Engineer: The target is an integral membrane protein from leotiomyceta, or possibly one domain of it: MSQAHPFFHNTSLALSVFPLLFGVNAMFRPTAHLQALGFPLHDEPTAKKLNLALMRIWSVRNLSVGFLLALIWNTGDERLMAKGLGAGVAMSLTDGFVSRLLTGGGETQHWIFPPVVAVVMAGLYGWFD

The starting minibinder is: SLLSIAIFLYYFVDYFITLRLQDFINDYNDDDDDDMTIEEFLEKNKGNDPIYYAVLMMIIYNRGLMLFLVSIVKDDDDDKKKKKKQ

Predicted starting complex, target first:
Amino acid sequence: MSQAHPFFHNTSLALSVFPLLFGVNAMFRPTAHLQALGFPLHDEPTAKKLNLALMRIWSVRNLSVGFLLALIWNTGDERLMAKGLGAGVAMSLTDGFVSRLLTGGGETQHWIFPPVVAVVMAGLYGWFD
Amino acid sequence: SLLSIAIFLYYFVDYFITLRLQDFINDYNDDDDDDMTIEEFLEKNKGNDPIYYAVLMMIIYNRGLMLFLVSIVKDDDDDKKKKKKQ
């Protein structure tokens, strides 16, 4: 049977694209990104300014994570890639909690990633060999 | 090197966090010449739970995530150097 590792390795790159896309959108269109996530627009100027600052910080973090994961993918090191995807799981779980706390919803968009990422991590470790 | 890039990204993210939070703190205080640090802001606002915890979470969460990534890359780099010494 041919190895399933190339499939899981290439899938891990596809997963790293999402932080890059979300980060770019949040960096250049932070208000539009907040609205797309269902965030209440603003009931206080101070809260609005804080939300925009937090969104831009979130953007840079996502860009940095996605870029580094893509570089790890390029090394071909499947164990390092699986460890890096663990950061992605922590990121998606935490972002989902933050979304739920801030908007009362939206966690589903984030919490669908951890199970998928975990399966890919298991594949990279050779669990399906 | 991959480790050098990871360290750069950690410092870049940390710089960006500081920059964005400093801009917010300057607007929040309405004291246009106050050079209050983020640490001083957190101490001053300990009783204002929503703002205090939002700022604290963004610092800890984002900084911690980048440190974790640097750590795994560093461990991998150290392991590869040990294999070369054989």

Analyst: Every structure and binding effect here is computed rather than measured.

Engineer: The first trial is A54→P, in the binder's third helix. The alanine only grazes target L50 and L54. What happens?

Analyst: The modelled interaction gets stronger, and this becomes the current lead. The proline rests against target L102, while binder M57 picks up target V98. Its compact, nonpolar ring probably fills space that alanine leaves open.

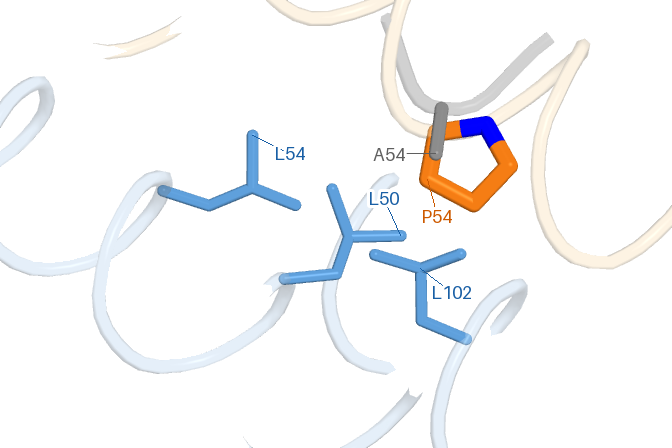
A54→P beside target L50, L54 and L102, with the old side chain gray, the new one orange and target residues blue, as in all close-ups. These views use one predicted model apiece and draw its polar contacts as dashes; some don't hold up in repeat predictions, and the text doesn't count them.

Engineer: What about L65→I in the same helix, where the leucine lies against target R61, A87 and M91?

Analyst: Predicted binding is about the same, so the current lead stays. Of those partners, isoleucine keeps only M91, but it is similar in size and just as hydrophobic, which may be enough.

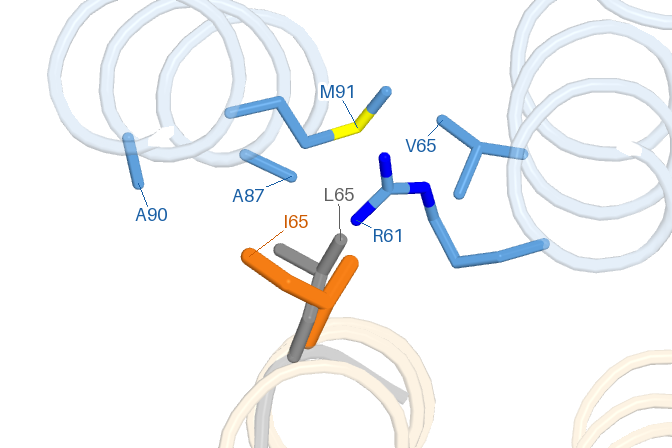
L65→I with target R61, A87 and M91.

Engineer: In the first helix, binder R20 touches target R56 and I57, putting two positive charges close together. How does R20→Q fare?

Analyst: The model sees no real difference, and the change is not kept. Glutamine touches the same residues without the charge, so repulsion seems to cost little here.

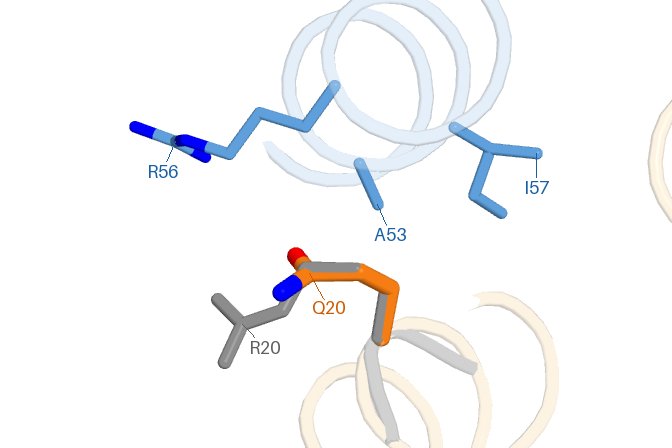
R20→Q with target A53, R56 and I57.

Engineer: And L9→W? That leucine sits against target S64, F67 and L68.

Analyst: The design is far less likely to bind, by the model, which finds no dependable placement for it. Tryptophan is probably too bulky to fit between the helices.

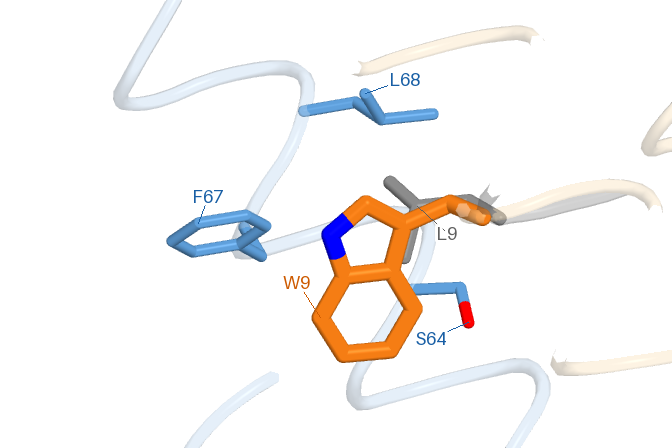
L9→W with target S64, F67 and L68.

Engineer: Next is R20→Q/Y61→Q/L65→I. Binder R20 and L65 have the partners already described. Binder Y61 lies against target T94 and hydrogen-bonds to target R61, D95 and the M91 backbone.

Analyst: Together they strengthen the modelled interaction, and all three enter the current lead. Binder Q61 hydrogen-bonds to target T94 and D95 and touches V98. Binder I65 meets target A90 and M91, while Q20 keeps its partners. A smaller, flexible amide may suit this polar patch better than a rigid ring, but Y61→Q is not tested alone, so the gain belongs to the combination.

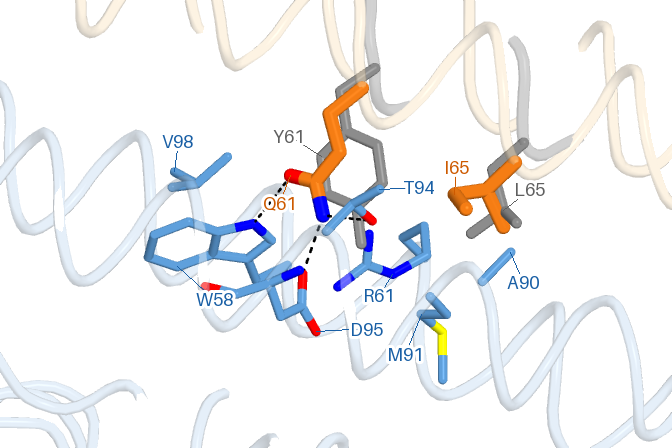
Y61→Q and L65→I with target R61, A90, M91, T94, D95 and V98.

Engineer: How about A6→I/L21→N/I51→L? Binder A6 touches target L68, binder L21 touches target I57, and binder I51 just brushes target T46 and L50.

Analyst: Binding becomes much less likely in the model, with no reliable pose to inspect. Isoleucine may crowd the space alanine occupies, or asparagine may spoil a hydrophobic contact. This trial cannot separate the causes.

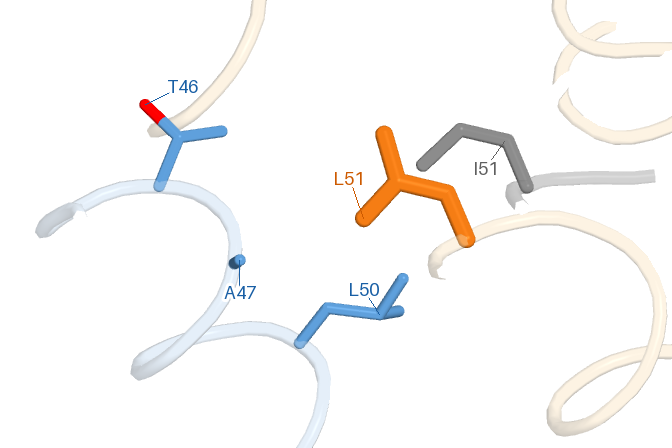
I51→L with target T46, A47 and L50.

Engineer: Suppose the only change is L21→K, at that same contact with target I57.

Analyst: The modelled interaction gets much weaker. Lysine finds no consistent partner, and the hydrogen bonds from binder Q61 to target T94 and from binder N62 to target R61 disappear. Position 21 appears to need a hydrophobic side chain, which would also fit the asparagine result.

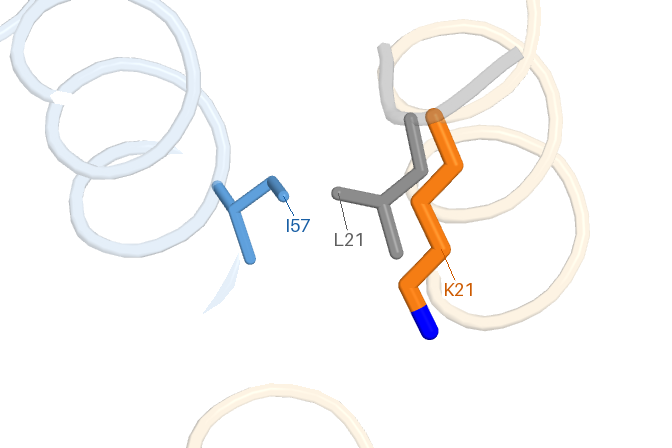
L21→K with target I57.

Engineer: Binder L69, in the third helix, nestles against target V65, L68 and A87. What does L69→R do?

Analyst: It sharply lowers the predicted chance of binding, and no trustworthy pose emerges. The likely problem is a long, charged side chain in a nonpolar hollow, with nothing to compensate for the water it would shed.

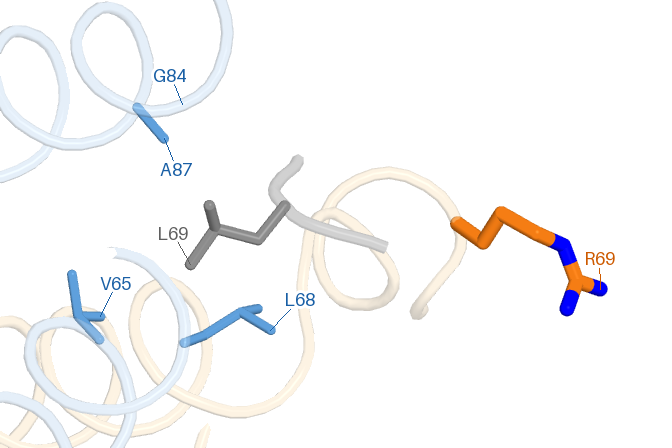
L69→R laid onto the earlier design's pose, with target V65, L68, G84 and A87.

Engineer: Now take P54→D/Q61→Y/I65→F. Binder P54 touches target L50 and L102, binder Q61 bonds to target T94 and D95, and binder I65 touches target A90 and M91.

Analyst: That gives a far weaker modelled interaction. Aspartate loses L102 and hardly reaches L50. Tyrosine regains its earlier hydrogen bonds, and phenylalanine lies against target R61 and M91. A charge among leucines could be costly, as could two neighboring rings, but neither is isolated.

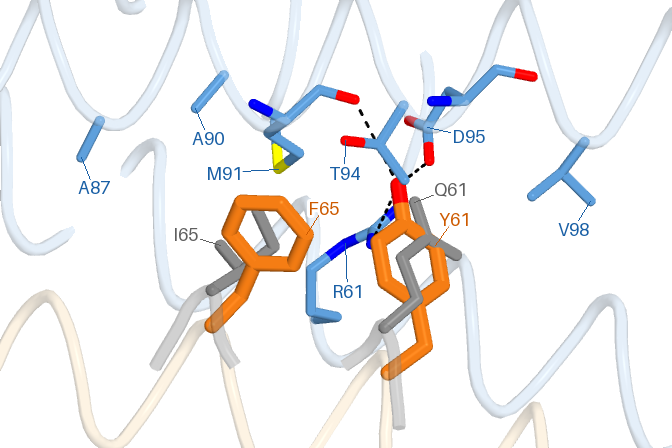
Q61→Y and I65→F with target R61, A90, M91, T94 and D95.

Engineer: What of D27→E/N62→L/K80→Y? Binder D27 and K80 form salt bridges with target K49 and D77, respectively, and binder N62 hydrogen-bonds to target R61.

Analyst: By the model, this design is much less likely to bind. Glutamate preserves the K49 bridge. Leucine touches target I57 and R61 but cannot make the hydrogen bond, and tyrosine gives up the D77 bridge without a lasting replacement. Either polar loss, or both, could be responsible.

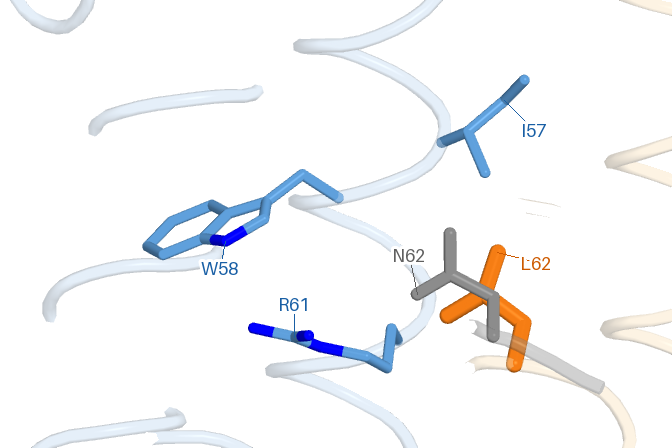
N62→L with target I57, W58 and R61.

Engineer: Back in the first helix, consider I5→G/L9→R/F16→Q. Binder I5 touches target L71, binder L9 touches target S64, and binder F16 covers target R56, I57 and V60.

Analyst: Predicted binding falls steeply, and the binder has no convincing position on the target. The changes strip hydrophobic side chains from one face, and glycine can also loosen a helix. Their individual shares are unknown.

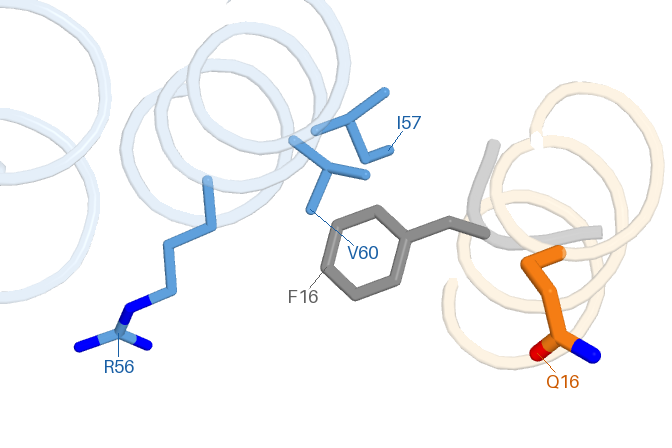
F16→Q with target R56, I57 and V60.

Engineer: And Q61→L alone? The glutamine hydrogen-bonds to target T94 and D95 and touches V98.

Analyst: The interaction is far weaker in the model. Leucine still touches T94 but loses V98 and the hydrogen bonds. Since the two side chains are similar in size, the polar tip is probably what matters, especially beside the charged D95.

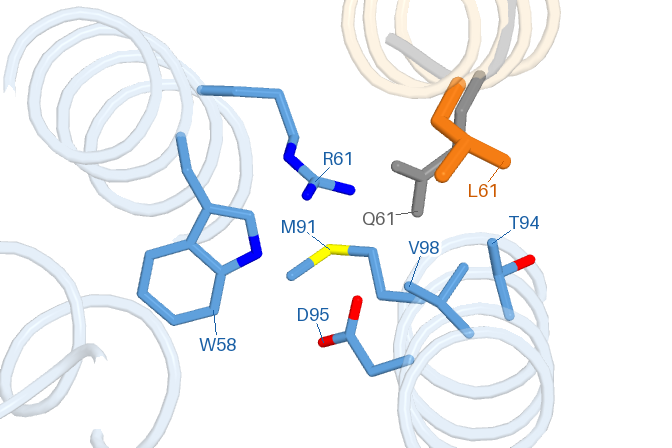
Q61→L with target W58, R61, T94, D95 and V98.

Engineer: Binder F68, in the third helix, lies over target G86, A87 and A90. How does F68→L turn out?

Analyst: The modelled interaction gets stronger, so the change joins the current lead. Leucine keeps only A87, and the contacts do not explain the gain. Perhaps a smaller side chain lets the helix settle more comfortably against these small residues.

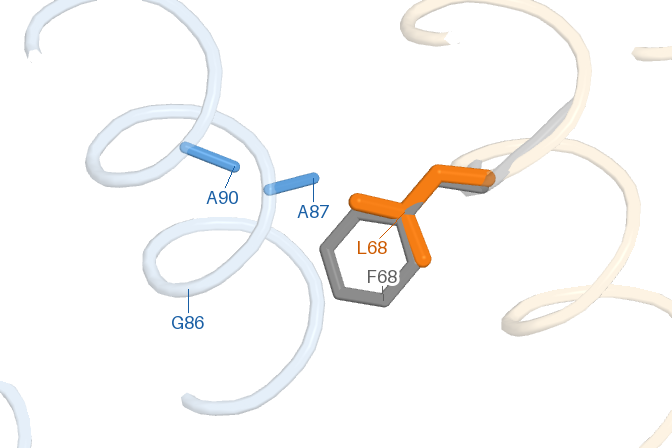
F68→L with target G86, A87 and A90.

Engineer: What about I5→S/F16→W/P50→K? Binder I5 touches target L71, binder F16 covers target R56, I57 and V60, and binder P50 skims target L50.

Analyst: Predicted binding holds roughly level, and none of them is kept. Serine nearly loses L71, while lysine stays marginal. Tryptophan retains the phenylalanine's partners and adds a hydrogen bond to the target R56 backbone. These positions may be tolerant, or a gain may mask a loss.

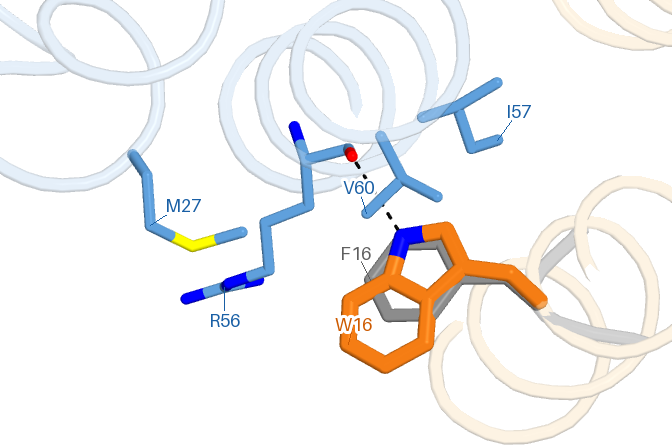
F16→W with target M27, R56, I57 and V60.

Engineer: And Q20→Y, where the glutamine rests on target R56 and I57?

Analyst: The modelled interaction is essentially unchanged, so glutamine stays. Tyrosine touches both residues, while binder F16 loses them, suggesting that one ring takes over from the other. With arginine also comparable earlier, position 20 looks permissive.

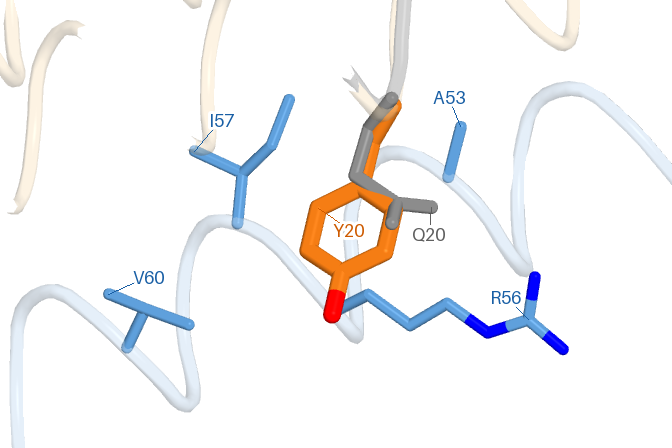
Q20→Y with target A53, R56, I57 and V60.

Engineer: Binder V55, in the third helix, is only just within reach of target L50. What does V55→K do?

Analyst: It leaves the design far less likely to bind, by the model. Lysine does reach target L50, L54 and L102 and hydrogen-bonds to N51, but binder Q61 loses its hydrogen bond to target W58 and its contact with V98. Pushing a charge among leucines probably costs more than the new contacts return.

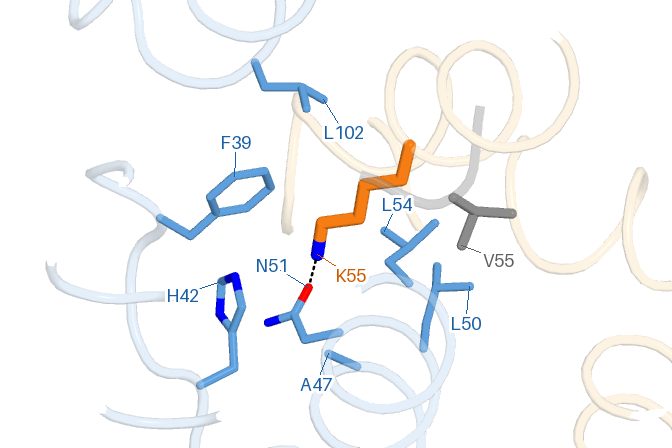
V55→K with target L50, N51, L54 and L102, the old binder laid onto the new pose.

Engineer: Which design comes out best overall?

Analyst: The one carrying R20→Q/A54→P/Y61→Q/L65→I/F68→L. Its modelled interaction is far stronger than the starting design's, and its interface is predicted with confidence: SLLSIAIFLYYFVDYFITLQLQDFINDYNDDDDDDMTIEEFLEKNKGNDPIYYPVLMMIIQNRGIMLLLVSIVKDDDDDKKKKKKQ

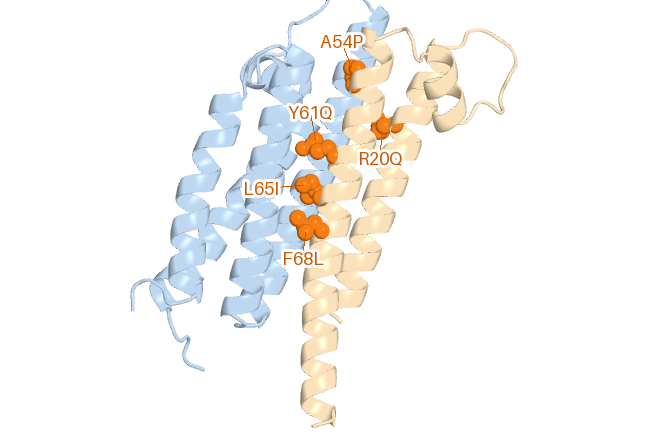
The whole final complex, with the target pale blue, the binder pale orange and side chains that differ from the start as orange spheres.

Engineer: So what does this target want from a binder?

Analyst: The predictions favor two largely hydrophobic helical faces with carefully placed polar groups. On the binder's first helix, that means leucine rather than tryptophan at 9, near target S64, and a hydrophobic residue at 21 against target I57. An aromatic ring at 16 appears to suit target R56, I57 and V60, while position 20 allows some variety.

On the third helix, they favor proline at 54 beside target L50 and L102, leucine or isoleucine at 65 against target M91, leucine over phenylalanine at 68, and leucine at 69 against target V65, L68 and A87. Position 61 does best with glutamine bonding to target W58, T94 and D95. Binder N62, D27 and K80 pair with target R61, K49 and D77, though their separate contributions are untested.

The predictions argue against positive charges at binder positions 21, 55 and 69, excess bulk at 9, and a purely hydrophobic side chain at 61. They favor matching the target's local size and polarity over simply adding contacts.